# Nanobody variants against a HicA family toxin

The target is a type II toxin-antitoxin system HicA family toxin from Candidatus Magasanikbacteria.

Target sequence: MGEFTDVKRRKLLKLLNWLSQKPHMTIKAGGKHQIIVKYNFWDRPFPIPFKHNTVNKYIVKAFMDKLVVSNICTEEEFRDHVG

Starting nanobody, numbered sequentially along the chain: QVQLVETGGGLVQTGGSLRLSCKASGRFTSNYDVGWFRQAPGKERDFVAKIRFSDGSTTYADSVKGRFTISRDNASNMVYLLMNNLKPEDTAVYYCAARSSKLLLGDGPDGYVYWGQGTQVTVSS

Predicted starting complex, target first:
């Protein structure tokens, strides 16, 4: 429980659709194969590589942890919206 | 959970007109962009037009600008695509799709996670 696997691009986009509706969130293209997630209270945006059909599980975990530490969502909410 | 259903496709002669409709339901809100895409046999889905549901602002592909008009009805959660001066190259399955308007991922299909089943438009000579 709590273990991550690589996440399909489509499933991560579903999560990003939900996150983008939260206050202080901006999600945009960061070049050819990246998505940039900005939160107004972070010092730096979070880049997500988006070249392949899946996103590396360690990147997904790091993203979730940053959202949780920032009180943007809970781990349960993250996992529910990734699907 | 947003559901989208397209209607209004059909067979029409070159130079004719059709209006496609997209009914949005479920957890649809004004925080979505609704776009129209089309897919001809053997080709990828191409962007046609989008409308931001909150303020009605529109964007069109160059190939349809001046011929197609996208609009919405806030009260009914409907999106329309009025297609005038149709040409054989407009023949395709037309899809409506939705994504958060705060996803700034350009005009392609990336980020659109809710899709209708499509409606066929055929333009004959």
């Amino acid at each position: 429980m709590g273990e991550f696997t690589d996440v399909k691009r489509r499933k991560l986009l579903k999560l990003l659709n939900w996150l983008s509706q939260k206050p202080h969130m901006t999600i945009k293209a960061g070049g050819k194969h990246q998505i940039i997630v900005k939160y107004n209270f972070w010092d730096r945006p979070f880049p997500i590589p988006f070249k392949h059909n899946t996103v590396n599980k360690y990147i997904v975990k790091a993203f979730m942890d940053k959202l949780v530490v920032s009180n943007i969502c809970t781990e349960e909410e993250f996992r529910d919206h990734v699907g | 959970q947003v559901q989208l259903v397209e209607t209004g496709g059909g067979l029409v002669q070159t130079g004719g007109s059709l209006r496609l409709s997209c009914k949005a339901s479920g957890r649809f809100t004004s925080n979505y962009d609704v776009g129209w895409f089309r897919q001809a046999p053997g080709k990828e889905r191409d962007f046609v037009a989008k409308i931001r549901f909150s303020d009605g602002s529109t964007t069109y592909a160059d190939s349809v600008k001046g011929r197609f008009t996208i609009s919405r009805d806030n009260a009914s959660n409907m999106v329309y695509l009025l297609m005038n001066n149709l040409k054989p190259e407009d023949t395709a399955v037309y899809y409506c799709a939705a994504r958060s308007s705060k996803l700034l991922l350009g005009d392609g299909p990336d980020g659109y996670v809710y899709w209708g089943q499509g409606t066929q438009v055929t333009v004959s000579s």

Every structure here is computed, and every verdict on binding comes from a prediction about the interface rather than a measurement.

## 1. L105Y

Leu105, in the binder's CDR3, rests against Lys28, Ala29 and Ile35 on the target's strands. What happens if it becomes tyrosine?

The calculation disfavors the variant, and the starting design remains the running best. No reliable pose emerges, so there are no new contacts to inspect. A rigid ring with a polar tip may fit this patch less well than a branched aliphatic side chain.

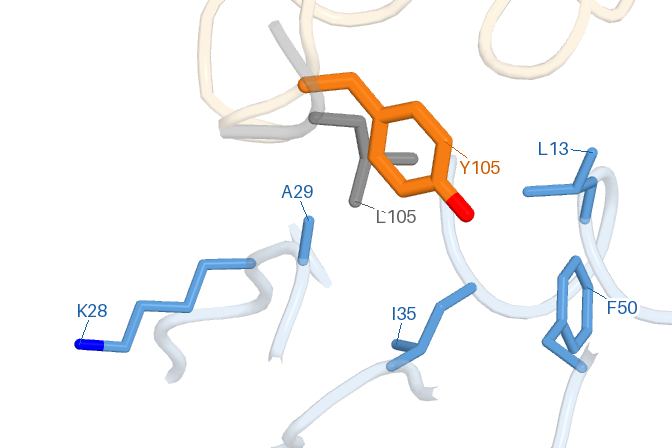
L105Y near target Lys28, Ala29 and Ile35, with the old side chain in gray, the new one in orange and target residues in blue. The close-ups each come from a single predicted structure, whose polar contacts are dashed; the text goes by what most predictions agree on, which may be fewer bonds.

## 2. R99D

The binder's Arg99, in CDR3, only grazes target Asn17. Can aspartate take its place?

This variant is disfavored and cannot be placed on the target with confidence. So light a contact does not explain the loss, though reversing the charge at the base of the loop could disturb its shape.

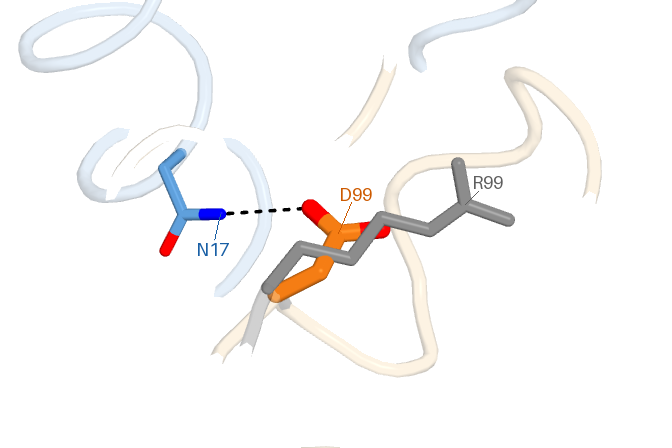
R99D beside target Asn17.

## 3. K102N+G106P

In the binder's CDR3, Lys102 leans on target Ser20, while Gly106 has no lasting contact. How do asparagine and proline fare at these positions?

The calculation strongly favors the pair, which becomes the running best. Asn102 keeps the contact with Ser20 and adds a hydrogen bond to its backbone, and Pro106 meets target Ala29. The binder's Ser100 trades its packing against target Asn17 for packing against Gln21, while Gly111 loses a backbone hydrogen bond to Asn17.

A short amide may suit the helix surface, and proline may stiffen the loop, but the credit cannot be divided between them.

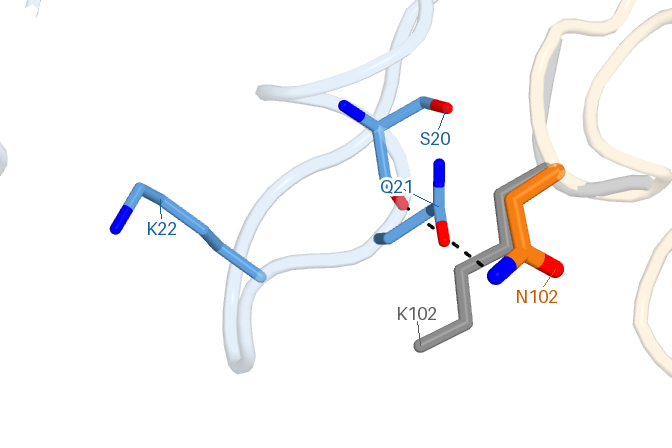
K102N with target Ser20, Gln21 and Lys22.

## 4. N102I+Y112I

The binder's Asn102 now hydrogen-bonds to target Ser20, and Tyr112, further along CDR3, brushes target Leu13. What if both become isoleucine?

The result is strongly disfavored, with no dependable pose, and neither change is kept. Isoleucine cannot make a side-chain hydrogen bond at 102, and it removes an aromatic ring at 112. Either loss could be responsible.

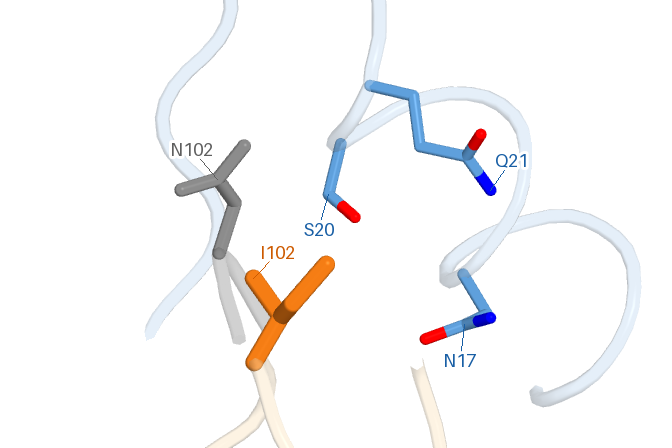
N102I with target Asn17, Ser20 and Gln21.

## 5. D33N

Asp33, in the binder's CDR1, makes no consistent contact with the target. Does removing its charge matter?

The calculation is essentially indifferent, and the running best keeps aspartate. Asn33 also stays clear of the target, which probably explains why a neutral residue of similar shape does about as well.

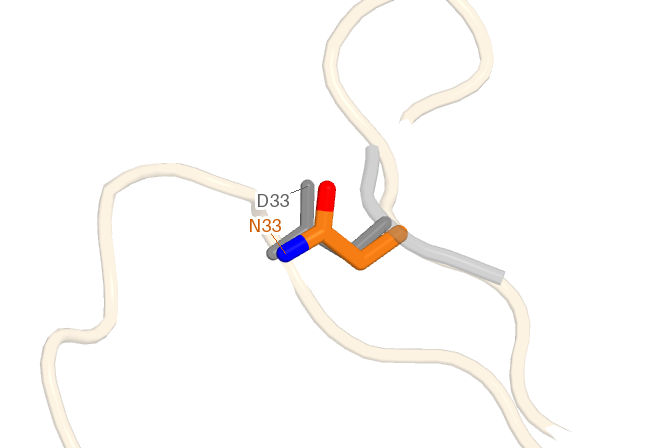
D33N, with no target residue close enough to be drawn.

## 6. L103T+V113K

The binder's Leu103 nestles among Leu13, Leu16, Asn17 and Ser20 of the target's helix and Ile27 of a strand. Val113, also in CDR3, lies against target Leu13, Lys14 and Asn17. How does the interface respond to threonine and lysine?

The calculation strongly disfavors the combination, and it is dropped. The binder's placement becomes uncertain. Threonine offers less nonpolar surface than leucine, and lysine would bring a positive charge near target Lys14, but the two effects are not separated.

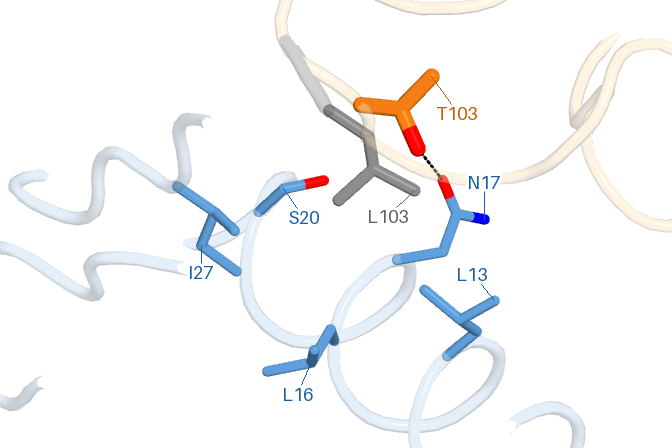
L103T among target Leu13, Leu16, Asn17, Ser20 and Ile27.

## 7. Y32F+D110Y

The binder's Tyr32, in CDR1, hydrogen-bonds to target Asn17 and Gln21, and Asp110, in CDR3, forms a salt bridge with target Arg9. What do phenylalanine and tyrosine do here?

Together they are strongly disfavored, leaving the running best as it was. Phe32, lacking the hydroxyl, only skims Gln21, and Tyr110 finds no stable partner. Asn17 regains packing with the binder's Ser100 but loses it with Leu103. The missing polar interactions are the likely cost, although neither change is tested alone.

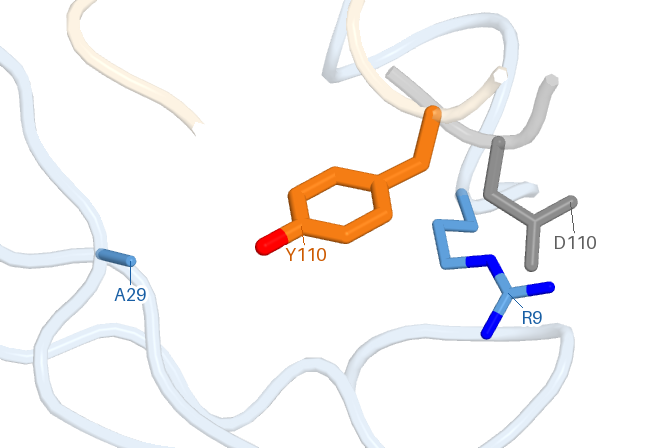
D110Y near target Arg9 and Ala29.

## 8. L105F

The binder's Leu105 still sits against target Lys28, Ala29 and Ile35. How does a ring without tyrosine's hydroxyl compare?

Phenylalanine is disfavored by the calculation, so leucine stays. Phe105 retains those neighbors and adds target Ile27. The binder's Ser100 shifts its packing from Gln21 back to Asn17, and Gly111 recovers its backbone hydrogen bond to Asn17.

The added contacts do not account for the decline. Since both aromatic replacements fall behind leucine, the ring's bulk or shape may be the difficulty.

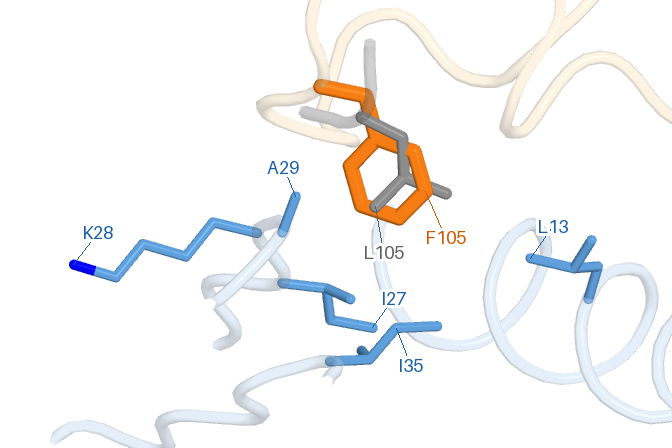
L105F with target Ile27, Lys28, Ala29 and Ile35.

## 9. L103Q

The binder's Leu103 lies between helix and strand, touching target Leu13, Leu16, Asn17, Ser20 and Ile27. Can glutamine, similar in size, serve there?

This single change is strongly disfavored and is not retained. The modelling settles on no convincing pose. Glutamine would put a polar amide among the target's leucines and isoleucine, which suggests that the site needs hydrophobic character as well as a suitable volume.

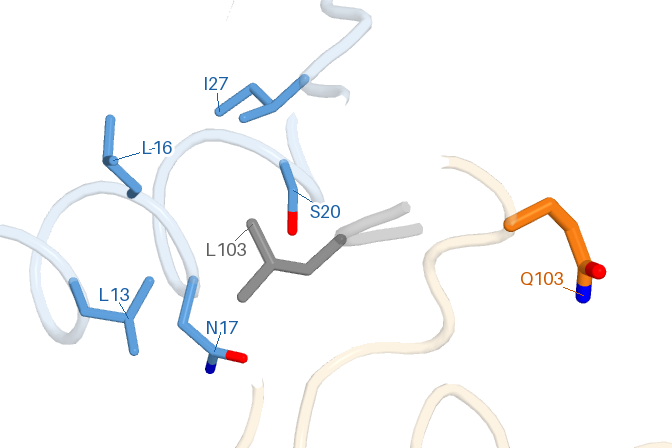
L103Q, overlaid on the earlier design's pose, among target Leu13, Leu16, Asn17, Ser20 and Ile27.

## 10. L104M+L105V

The binder's Leu104 forms backbone-to-backbone hydrogen bonds with target Ile27 and Ala29 and lies against Lys28. Its neighbor Leu105 covers target Lys28, Ala29 and Ile35. What follows from methionine and valine?

The calculation strongly disfavors this variant, and both leucines remain. Met104 preserves the backbone bonds and the Lys28 contact while also reaching target Thr26, but Val105 hardly reaches Lys28 and Ala29 and loses Ile35. The binder's Leu103 also loses target Leu16, and Ser100 loses Gln21. Valine may be too short for this patch, though methionine could share the blame.

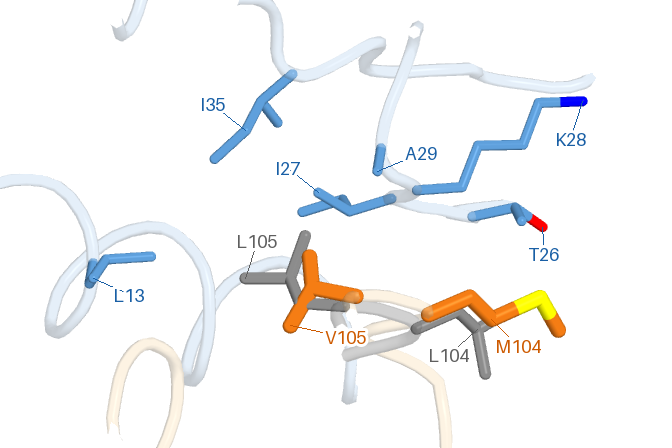
L104M+L105V near target Thr26, Ile27, Lys28, Ala29 and Ile35.

## 11. L103F+D110N

The binder's Leu103 occupies the site around target Leu13, Leu16 and Ile27, while Asp110 pairs with target Arg9. How does a larger hydrophobe at the first position combine with a neutral amide at the second?

The combination is strongly disfavored and set aside, with no trustworthy pose to examine. Phenylalanine may crowd the site, and asparagine cannot form a salt bridge. Either could explain the result.

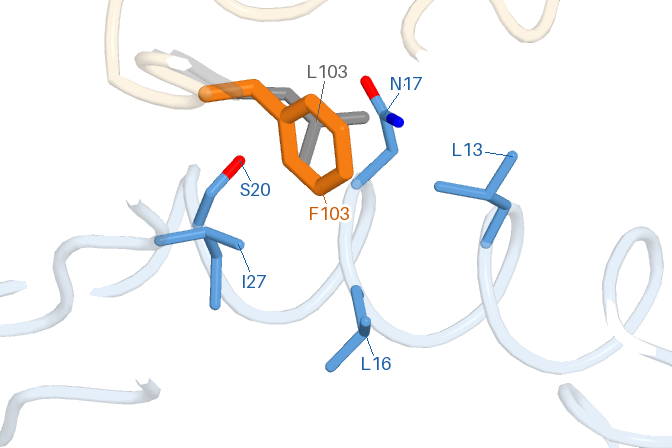
L103F among target Leu13, Leu16, Asn17, Ser20 and Ile27.

## 12. S100V

Ser100, in the binder's CDR3, hydrogen-bonds to target Ser20, makes a backbone hydrogen bond to Asn17 and touches Gln21. What does valine do in its place?

Valine is strongly disfavored by the calculation, and serine stays. The position of the binder is left unresolved. Valine has no hydroxyl to offer this polar stretch of helix, and its extra bulk may also hinder the close approach that the backbone bond needs.

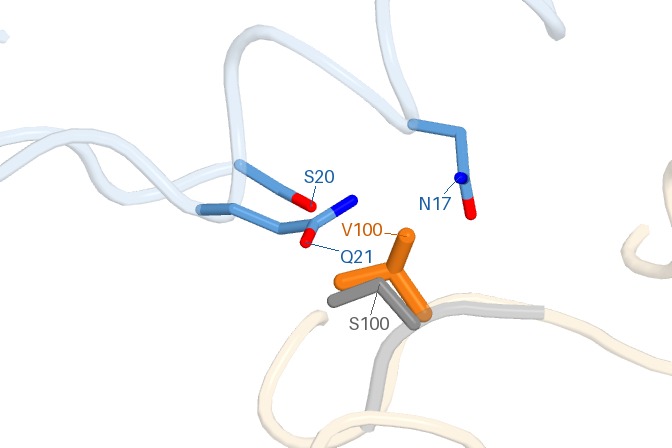
S100V, overlaid on the earlier design's pose, beside target Asn17, Ser20 and Gln21.

## 13. Y112W

The binder's Tyr112 has only a glancing contact with target Leu13. Does tryptophan make a difference?

The calculation favors it, and the running best now carries K102N+G106P+Y112W. Trp112 touches Leu13 just as lightly, so the contacts do not explain the gain. The larger ring might support the loop's conformation.

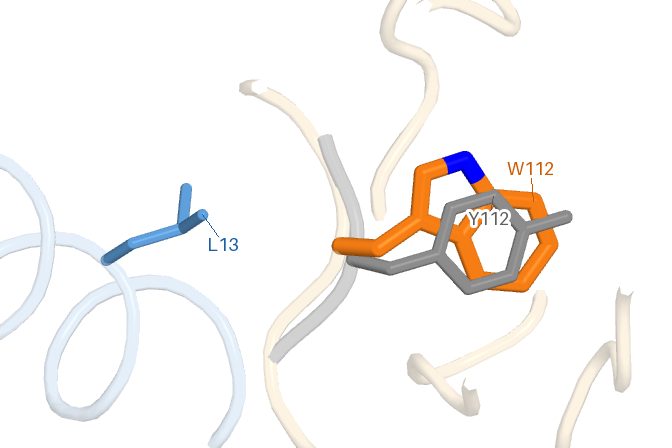
Y112W near target Leu13.

## 14. L103Y+L104F

In the running best, the binder's Leu103 touches target Leu16, Asn17, Ser20 and Ile27. Leu104 pairs its backbone with target Ile27 and Ala29 and rests against Lys28. What happens when both turn aromatic?

The pair is strongly disfavored and is not carried forward. No credible pose is found. Tyrosine may be too large or too polar for 103, and two adjacent rings could upset the backbone pairing, but their separate effects are unknown.

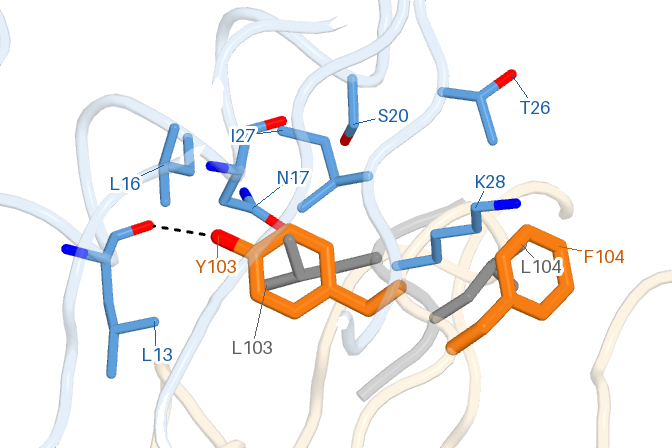
L103Y+L104F near target Leu16, Asn17, Ser20, Ile27 and Lys28.

## 15. T29N

Thr29, in the binder's CDR1, has no persistent contact with the target. What does asparagine bring?

The variant is neither favored nor disfavored to any real degree, so threonine is retained. Asn29 just reaches target Gln21, apparently too marginal a contact to matter.

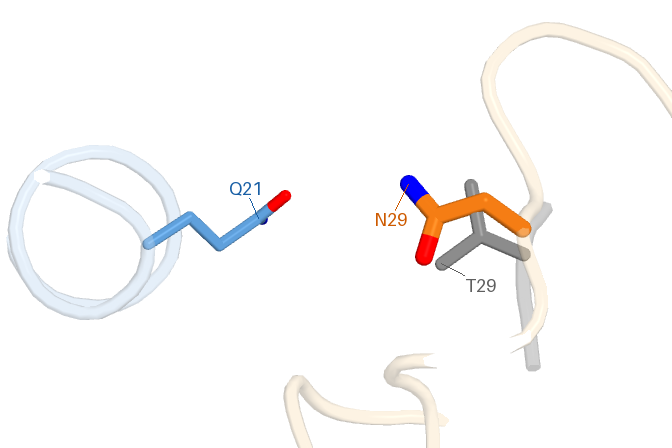
T29N near target Gln21.

## 16. G111N

Gly111, in the binder's CDR3, lightly touches target Leu13. What comes of giving it an asparagine side chain?

This change is favored by the calculation and joins the running best. Asn111 hydrogen-bonds to target Arg9, and the binder's Asp110 gains a backbone hydrogen bond to the same residue. The binder's Tyr32 also packs against target Gln21.

Some packing is lost: the binder's Leu103, Leu105 and Pro106 part from target Ser20, Ile35 and Ala29, respectively. The new polar interactions with arginine, a good hydrogen-bond donor, plausibly outweigh these losses.

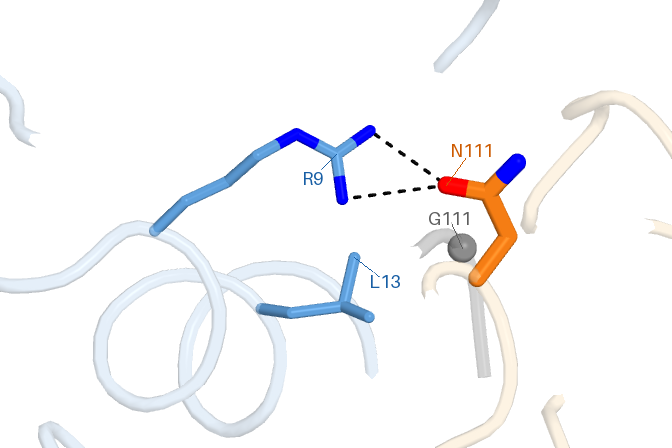
G111N with target Arg9 and Leu13.

## The resulting design and what the target asks for

The best design overall is K102N+G106P+G111N+Y112W. The calculation strongly favors it over the start, and its predicted interface is confident.

Final sequence: QVQLVETGGGLVQTGGSLRLSCKASGRFTSNYDVGWFRQAPGKERDFVAKIRFSDGSTTYADSVKGRFTISRDNASNMVYLLMNNLKPEDTAVYYCAARSSNLLLPDGPDNWVYWGQGTQVTVSS

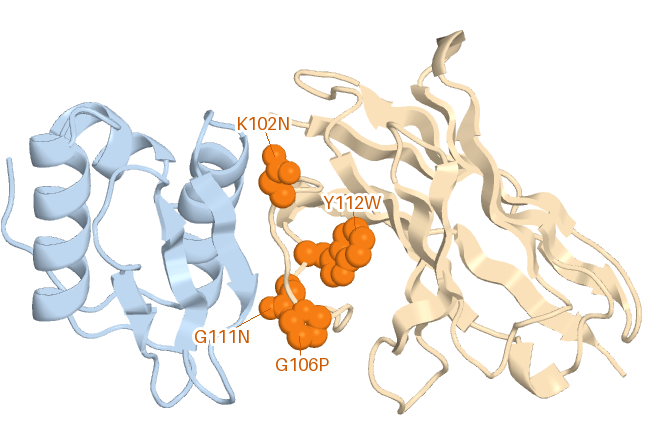
The final complex, with the target in pale blue, the binder in pale orange and the side chains that differ from the start as orange spheres.

The predictions favor a CDR3 that spans the target's helix and strand with an aliphatic center. The binder's Leu103 sits among target Leu13, Leu16 and Ile27, Leu104 pairs its backbone with Ile27, and Leu105 covers Lys28 and Ala29. Val113 adds packing against target Leu13, Lys14 and Asn17.

Around that center, the predictions favor hydrogen-bonding residues. The binder's Ser100, Asn102 and Tyr32 serve the target's Asn17, Ser20 and Gln21 patch, while Asp110 and Asn111 engage target Arg9. Tryptophan is preferred to tyrosine at 112 for reasons the contacts leave open, and Pro106 is supported only in combination with Asn102.

The clearest changes to avoid, each disfavored on its own, are glutamine at 103, valine at 100, phenylalanine or tyrosine at 105, and aspartate at 99. The predictions also argue against other replacements for Leu103, shortening Leu105, and removing the polar groups at 32, 102 or 110, though that evidence comes only from paired changes.